Q: What is the target, and where does the binder sit on it?

A: It is an ESAT-6-like protein from Mycolicibacterium sediminis. The site runs along its helices, and the binder is a 94-residue, three-helix minibinder. All structures and binding effects here are inferred by computation, not observed.

Q: Here is the target sequence: MLADNSLRVDPVALTDGAQQFRQTHEALHALLARLPGAEDALRGKWTGSAATRGTAMWSDLHDVFSAHIDQLAGDADTLQTAARIYRNRDEQQRADIDRQV

And the starting binder: EASDDDDDDEFTLFEIVFGMVKHIARQAKHLKKLLRKLKDGDDDKKKEVREFLARKIKKYERFLKQVVKKIAKNPDEGKIFELLLEFADFLEDD

Co-folded model of the target and the binder:
């Protein structure tokens, strides 16, 4: 067993981080998917210049949020891969220790 | 039944945008907490993860400022701007 904290990355903490990225991605994806419909429904109830002036801002916001959300899935995969790598290292180290005993 | 009053037409643009900003800010705070848990290490993989987290924290914070700036350019959307300013203050309190 390695007692050195610098070599022990907690696979549980990294997996928890990956789960947080996935939960955030799912929440943002669901909200983003509703944005065009909510915009259209609001415009159907609003008439006049306020609804018209909002169109450009909402389209721009949709684009920037969409680009950000696309990166979250990759971020989750990066953390999950790191967690898997460190979990495998812990398993190999335990197998080596068990053979010595 | 709450679904008649809580369908897509009830969810305002304000609450959708505020919800997305809130989730991103909470994620940034969570990444800062995770980064502090990984602060000690001379392992190259741990350094790579720490650098990844630091880059993502900066990226999320710059993204949130960018969203506030885009809304501030449209003064007719002042209600949304007020909500996002309250949220920007929330980010700065940490």

Each trial is compared with the parent sequence, the best design so far. What happens with the binder swaps Ile16→Val and Leu34→Phe?

A: The result is a far poorer predicted binder. In the parent, Ile16 lies against target Leu31, Arg34 and Leu35, and binder Leu34 meets target Ala13. The variant cannot be placed reliably. Valine may underfill its space or phenylalanine may crowd its own, but neither swap is isolated.

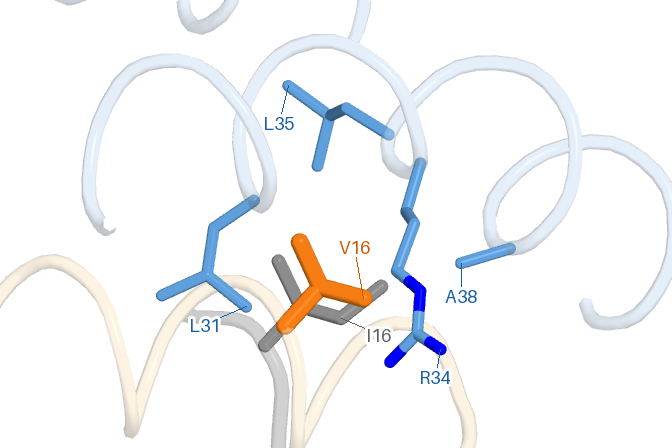
Ile16→Val, with the old side chain gray, the new one orange, and target Leu31, Arg34, Leu35 and Ala38 blue. In every panel, a dashed line is a polar contact in that particular model; the text counts only contacts that most of the models share.

Q: What about Glu10→Ile, in the first helix?

A: The modelled interface improves, and this becomes the parent sequence. Glutamate has no consistent partner, whereas isoleucine rests against target Leu42 and Trp46. A branched hydrocarbon probably suits that greasy patch better than a charge does.

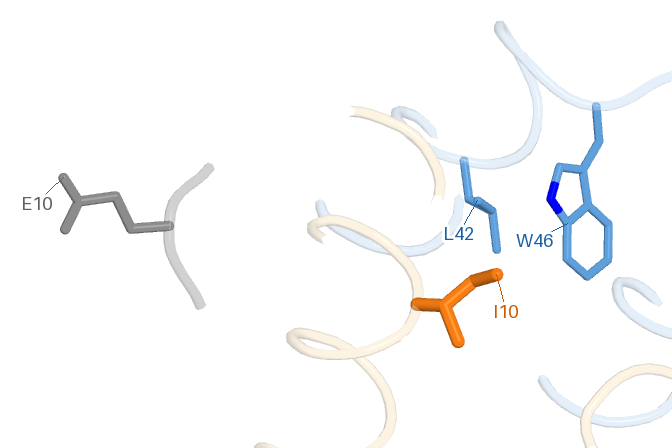
Glu10→Ile beside target Leu42 and Trp46, with the old binder laid onto the new pose.

Q: And Met20→Trp with Asp43→Asn?

A: The pair is predicted to be severely damaging. Binder Met20 nestles among target Leu28, Leu31, Leu32 and Phe65, while Asp43, in a loop, hydrogen-bonds to target Tyr86 and forms a salt bridge with Arg89. No dependable complex emerges afterward. Tryptophan may be too bulky, and neutral asparagine cannot keep a salt bridge; either could matter.

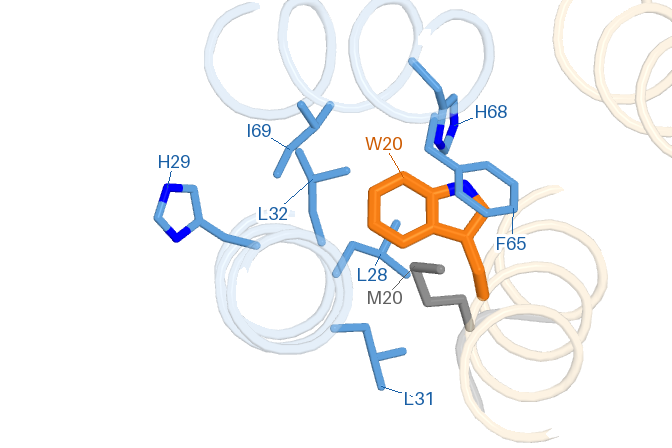
Met20→Trp among target residues including Leu28, Leu31, Leu32 and Phe65.

Q: How does Met20→Phe with Asn74→Arg fare?

A: It is predicted to bind more weakly. Phe20 trades target Leu32 for Ile69, and binder loop position 74 touches target Met57 either way. Binder Leu13 also loses target Glu39, and binder Ile24 loses target Phe65. A rigid ring may fit less well than flexible methionine, though arginine could contribute.

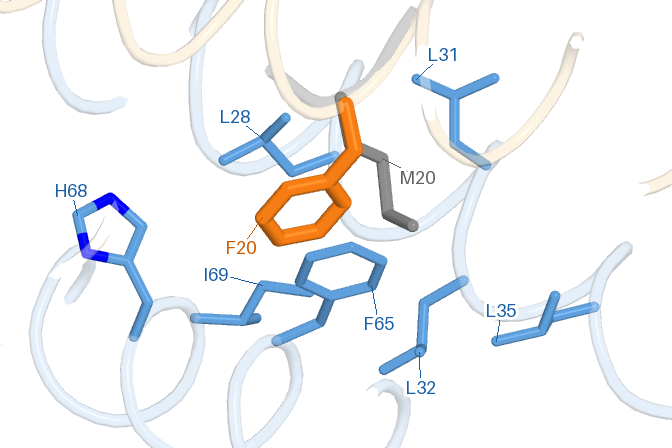
Met20→Phe with target residues including Leu28, Leu32, Phe65 and Ile69.

Q: What does Phe90→Lys do?

A: It is predicted to be tolerated, with no real gain, so the parent sequence stays. Neither side chain at this third-helix position keeps contact with the target, which probably explains the indifference to such different chemistry.

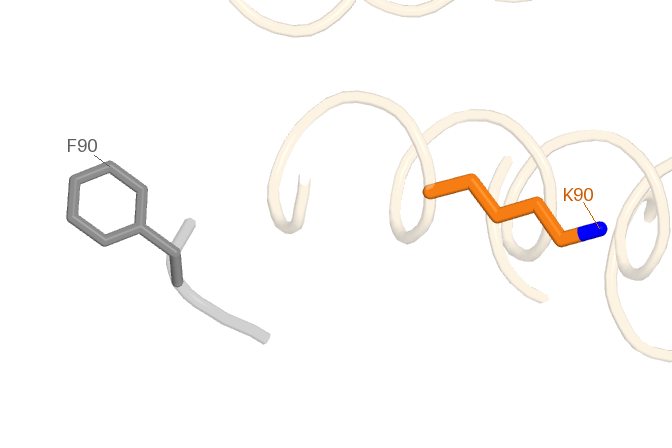
Phe90→Lys, with the old binder laid onto the new pose and no target residue near enough to draw.

Q: And Val21→Asp?

A: The modelled interface deteriorates sharply. Binder Val21, in the first helix, only grazes target Phe65, yet the variant has no trustworthy placement. So small a contact hardly explains that. More likely, a charge is costly beside the hydrophobic interface, or aspartate unsettles the helix.

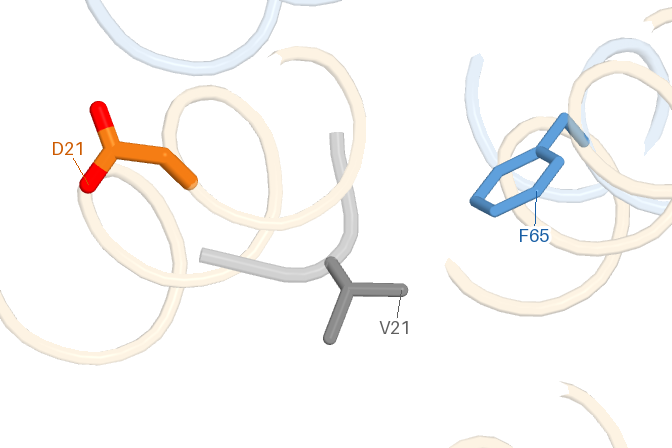
Val21→Asp near target Phe65, with the variant laid onto the earlier design's pose.

Q: What comes of Met20→Val with Ile24→Phe?

A: Predicted binding is about unchanged, and the swaps are not kept. Val20 loses target Leu32, while Phe24 keeps target Leu28 and His68 and exchanges Phe65 for Ile69 and Leu72. Binder Ile16 loses target Leu31, and binder Tyr60 loses target His68 and Leu72. Shrinking one residue while enlarging another a turn away may redistribute packing without improving it.

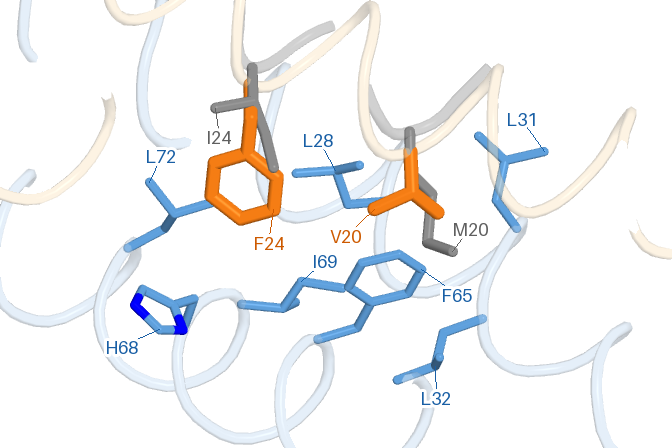
Met20→Val and Ile24→Phe with target residues including Leu28, Phe65, Ile69 and Leu72.

Q: What about Lys46→Asp and Gln66→Lys, in the second helix?

A: This is a better predicted binder, and both swaps enter the parent sequence. Binder position 46 gives up a salt bridge with target Asp10 but keeps its backbone hydrogen bond to target Tyr86, adds another hydrogen bond to it, and packs against Val9 and Tyr86. Position 66 only brushes target Val64 either way. Aspartate, a good hydrogen-bond acceptor, offers a plausible explanation, but is not tested alone.

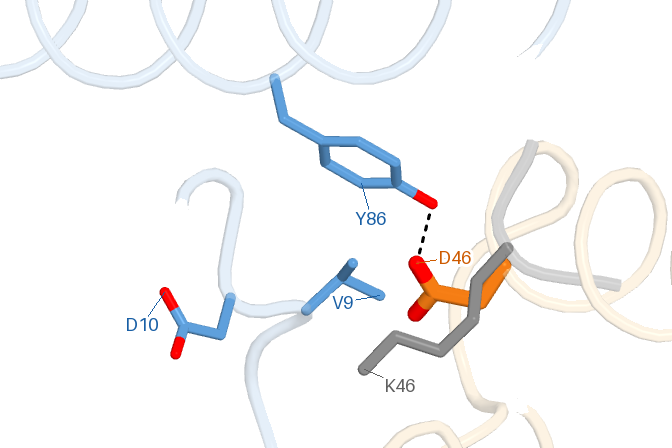
Lys46→Asp beside target Val9, Asp10 and Tyr86.

Q: And Gln27→Asn with Leu38→Tyr?

A: Together they are expected to hurt badly. The shorter Asn27 still meets target Phe21 and Thr24 but loses the hydrogen bond to Thr24. In the binder's loop, Tyr38 spreads beyond target Val9 to Asp10 and Ala13, while binder Leu34 loses target Leu14. The added contacts apparently fail to repay the disturbance.

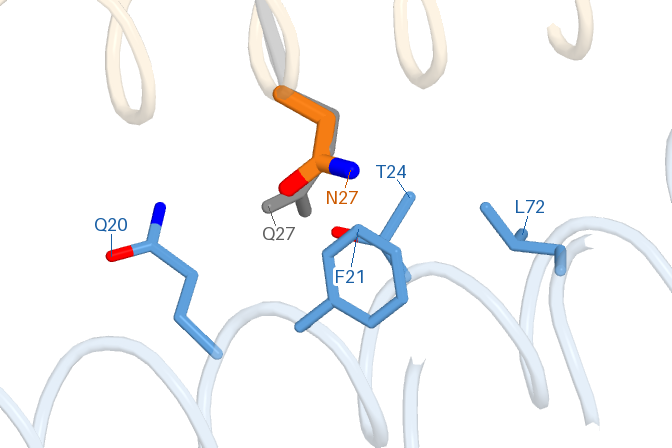
Gln27→Asn near target Gln20, Phe21, Thr24 and Leu72.

Q: What if Gln27→Asn comes with His30→Tyr?

A: That gives a poorer predicted binder. Here Asn27 hydrogen-bonds to target Gln20 and Thr24. Tyr30 replaces histidine's hydrogen bond to target Gln20 with one to the Ala13 backbone, and lies against Gly17 and Gln20. Binder Lys45 loses target Ala82. These contacts do not clearly explain the decline, and a missing Thr24 bond cannot account for both asparagine trials.

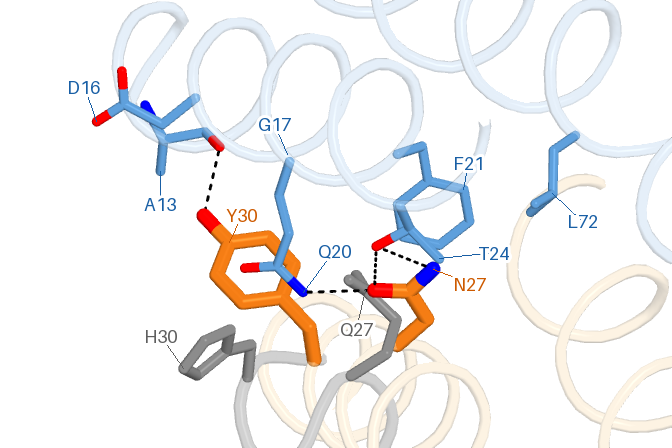
Gln27→Asn and His30→Tyr with target residues including Ala13, Gly17, Gln20 and Thr24.

Q: How about Asp9→Ala and Lys66→Asn?

A: They are predicted to be neutral and are not carried forward. Binder Ala9 touches target Ala41 and Leu42 but loses the salt bridge to target Lys45. Binder Asp5 takes over that pairing, perhaps compensating. Asn66 gives up only a glancing contact with target Val64.

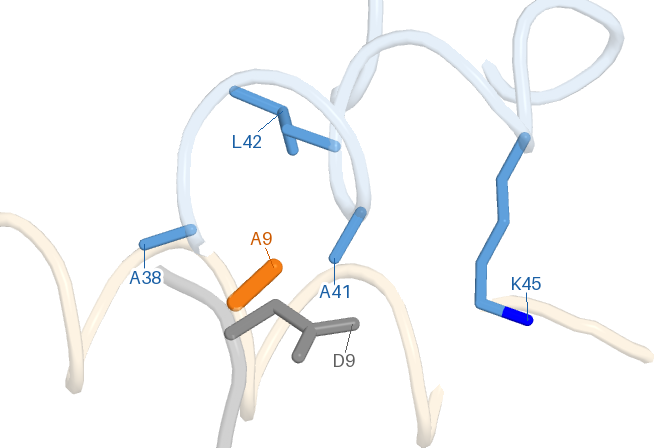
Asp9→Ala near target Ala38, Ala41, Leu42 and Lys45.

Q: What do Phe14→Trp and Val17→Ile do?

A: The modelled interface deteriorates. Both first-helix positions stay against target Trp58; Trp14 adds target Met57, and Ile17 moves from target Phe65 to Leu61. Both side chains grow, so the space around Trp58 may already be adequately filled.

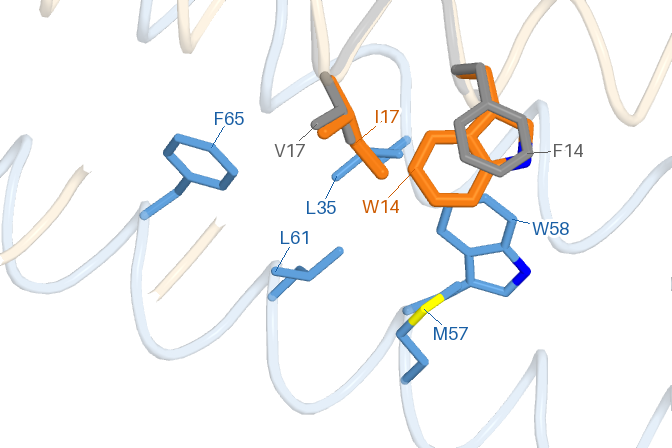
Val17→Ile and Phe14→Trp with target Leu35, Met57, Trp58, Leu61 and Phe65.

Q: And Leu34→Ala with Asp40→Gln?

A: The variant is predicted to bind far more weakly. In the parent, binder Leu34 covers target Ala13 and Leu14, while loop residue Asp40 skims target Arg8. The variant finds no convincing position. Removing leucine's hydrophobic bulk is a plausible cause, though the loop swap cannot be excluded.

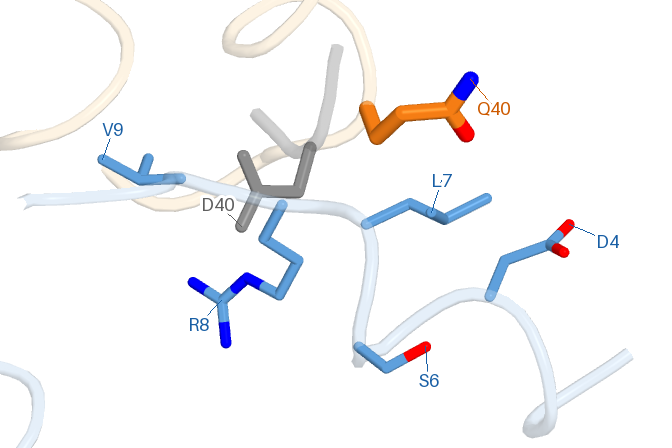
Asp40→Gln near target residues including Leu7, Arg8 and Val9.

Q: What about Asn74→Gln with Ile80→Asp?

A: This is expected to hurt. Binder position 74 retains target Met57, and position 80 has no stable target contact before or after, so contacts offer no explanation. Replacing a hydrophobic residue with aspartate might destabilize the third helix.

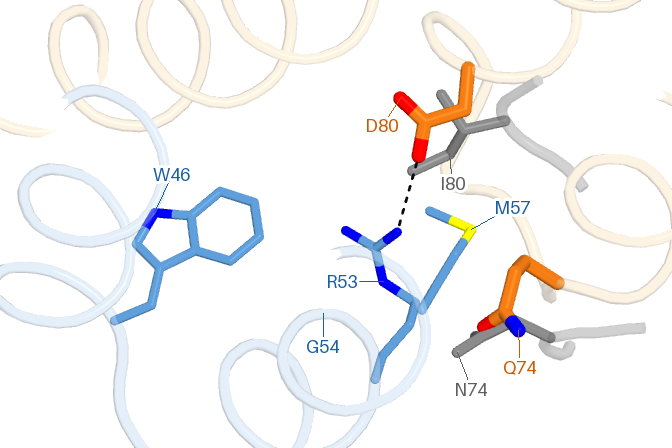
Asn74→Gln and Ile80→Asp with target Trp46, Arg53, Gly54 and Met57.

Q: How does Glu77→Gly fare?

A: It is predicted to be highly damaging. Binder Glu77, in the third helix, leans on target Met57, and glycine loses that contact. Both the missing side chain and glycine's tendency to loosen helices could contribute.

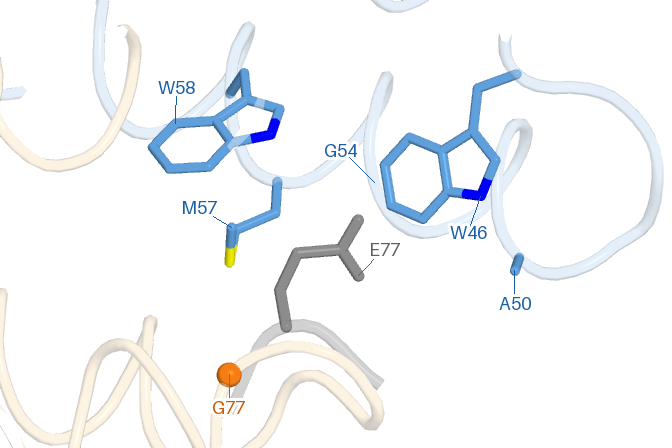
Glu77→Gly near target residues including Gly54, Met57 and Trp58.

Q: And the binder's Lys45→Leu?

A: It makes a poorer predicted binder. This second-helix lysine lies along target Ala82, Ile85 and Tyr86; leucine keeps only the latter two. Binder Asp5 gains a salt bridge to the target's own Lys45, without rescuing the result. Lysine's long, flexible chain may follow this surface better than a branched one.

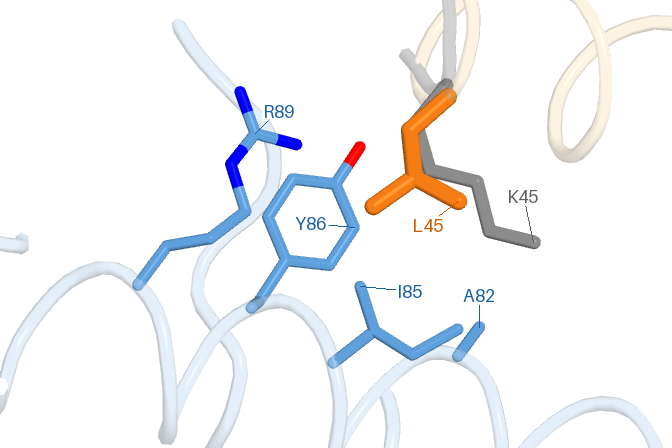
Binder Lys45→Leu beside target Ala82, Ile85, Tyr86 and Arg89.

Q: What does Glu77→Asp do?

A: The modelled interface deteriorates greatly. Aspartate preserves the charge but, like glycine, loses target Met57. Charge alone therefore seems insufficient: glutamate's reach, or its greater preference for helices, would fit both results.

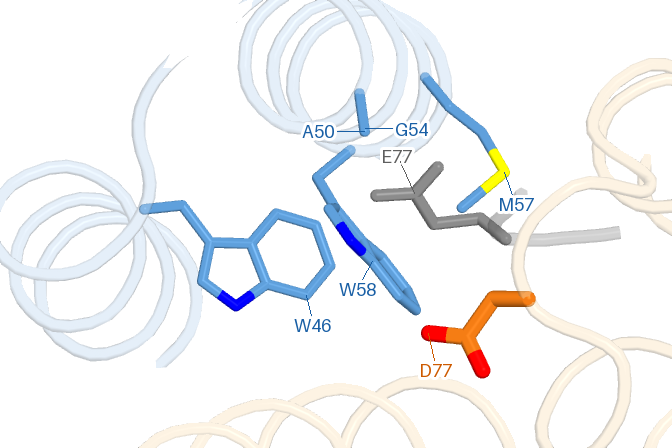
Glu77→Asp near target residues including Gly54, Met57 and Trp58.

Q: What about Asp6→Val with His23→Ile?

A: The pair is predicted to be advantageous and joins the parent sequence. Binder Asp6 has no regular partner, whereas Val6 meets target Leu42, Lys45 and Trp46. Ile23 keeps histidine's contacts with target Ala27 and Leu28, and binder Leu13 loses target Glu39. Both swaps put nonpolar side chains against largely nonpolar surfaces, so either may help.

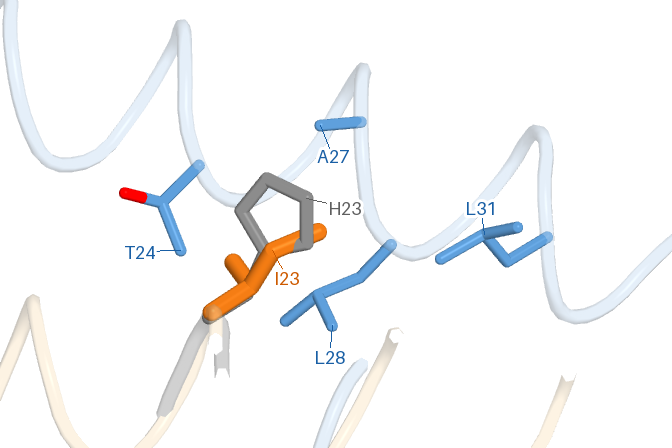
His23→Ile beside target Thr24, Ala27, Leu28 and Leu31.

Q: And Met20→Thr with Lys56→Asn?

A: That is a much poorer predicted binder. The parent has Met20 in the target's leucine-rich patch and Lys56 in a salt bridge with target Asp75; the variant has no reliable bound arrangement. Threonine is shorter and more polar, and asparagine lacks the charge, so both are suspects.

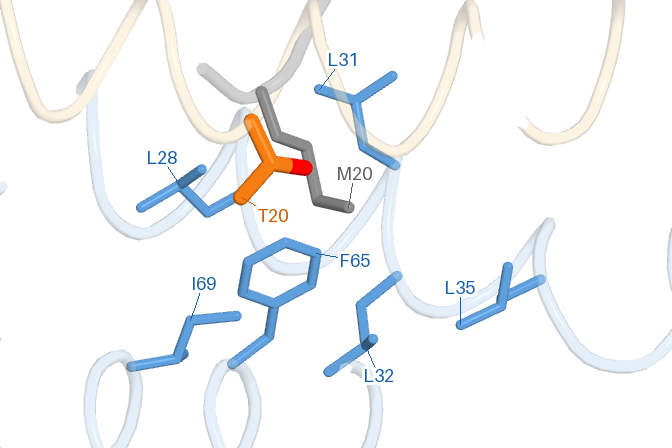
Met20→Thr among target residues including Leu28, Leu31, Leu32 and Phe65.

Q: Which design is best overall?

A: The one carrying Asp6→Val, Glu10→Ile, His23→Ile, Lys46→Asp and Gln66→Lys. It is predicted to bind far more tightly than the start, with a confidently modelled interface. Its sequence is: EASDDVDDDIFTLFEIVFGMVKIIARQAKHLKKLLRKLKDGDDDKDKEVREFLARKIKKYERFLKKVVKKIAKNPDEGKIFELLLEFADFLEDD

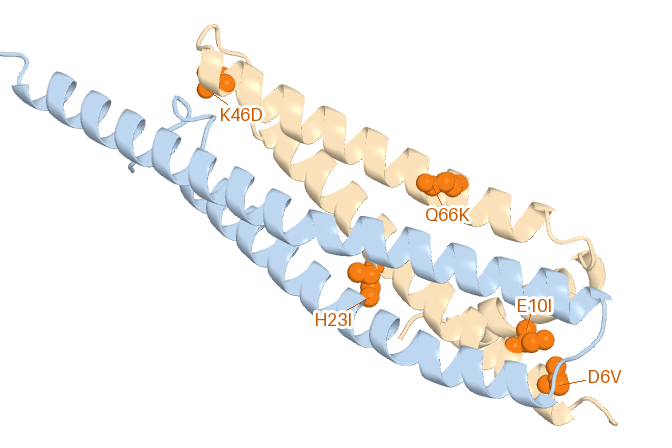
The whole final complex, with the target pale blue, the binder pale orange and side chains that differ from the start as orange spheres.

Q: What does this target want from a binder?

A: The predictions favor a long hydrophobic face on the first helix. Binder Val6 and Ile10 cover target Leu42 and Trp46; binder Leu13, Phe14 and Val17 surround target Trp58; and binder Ile16, Met20, Ile23 and Ile24 cover the patch around target Leu28, Leu31 and Phe65. Binder Leu34 extends that face, and the second helix adds aromatic Phe52, Tyr60 and Phe63, which no trial varies.

Polar partners complete the modelled interface: binder Gln27 and Asp46 hydrogen-bond to target Thr24 and Tyr86, and binder Asp43 and Lys56 pair with target Arg89 and Asp75, respectively. Single swaps favor keeping lysine at binder position 45 and glutamate at 77, although the latter's Met57 contact is not evident in the final complex.

The predictions disfavor aspartate at binder position 21 and glycine or aspartate at 77. Less certainly, because the swaps come in pairs, they disfavor aromatic or polar residues at 20, a shorter side chain at 27, resizing Leu34, and extra bulk at 14 and 17.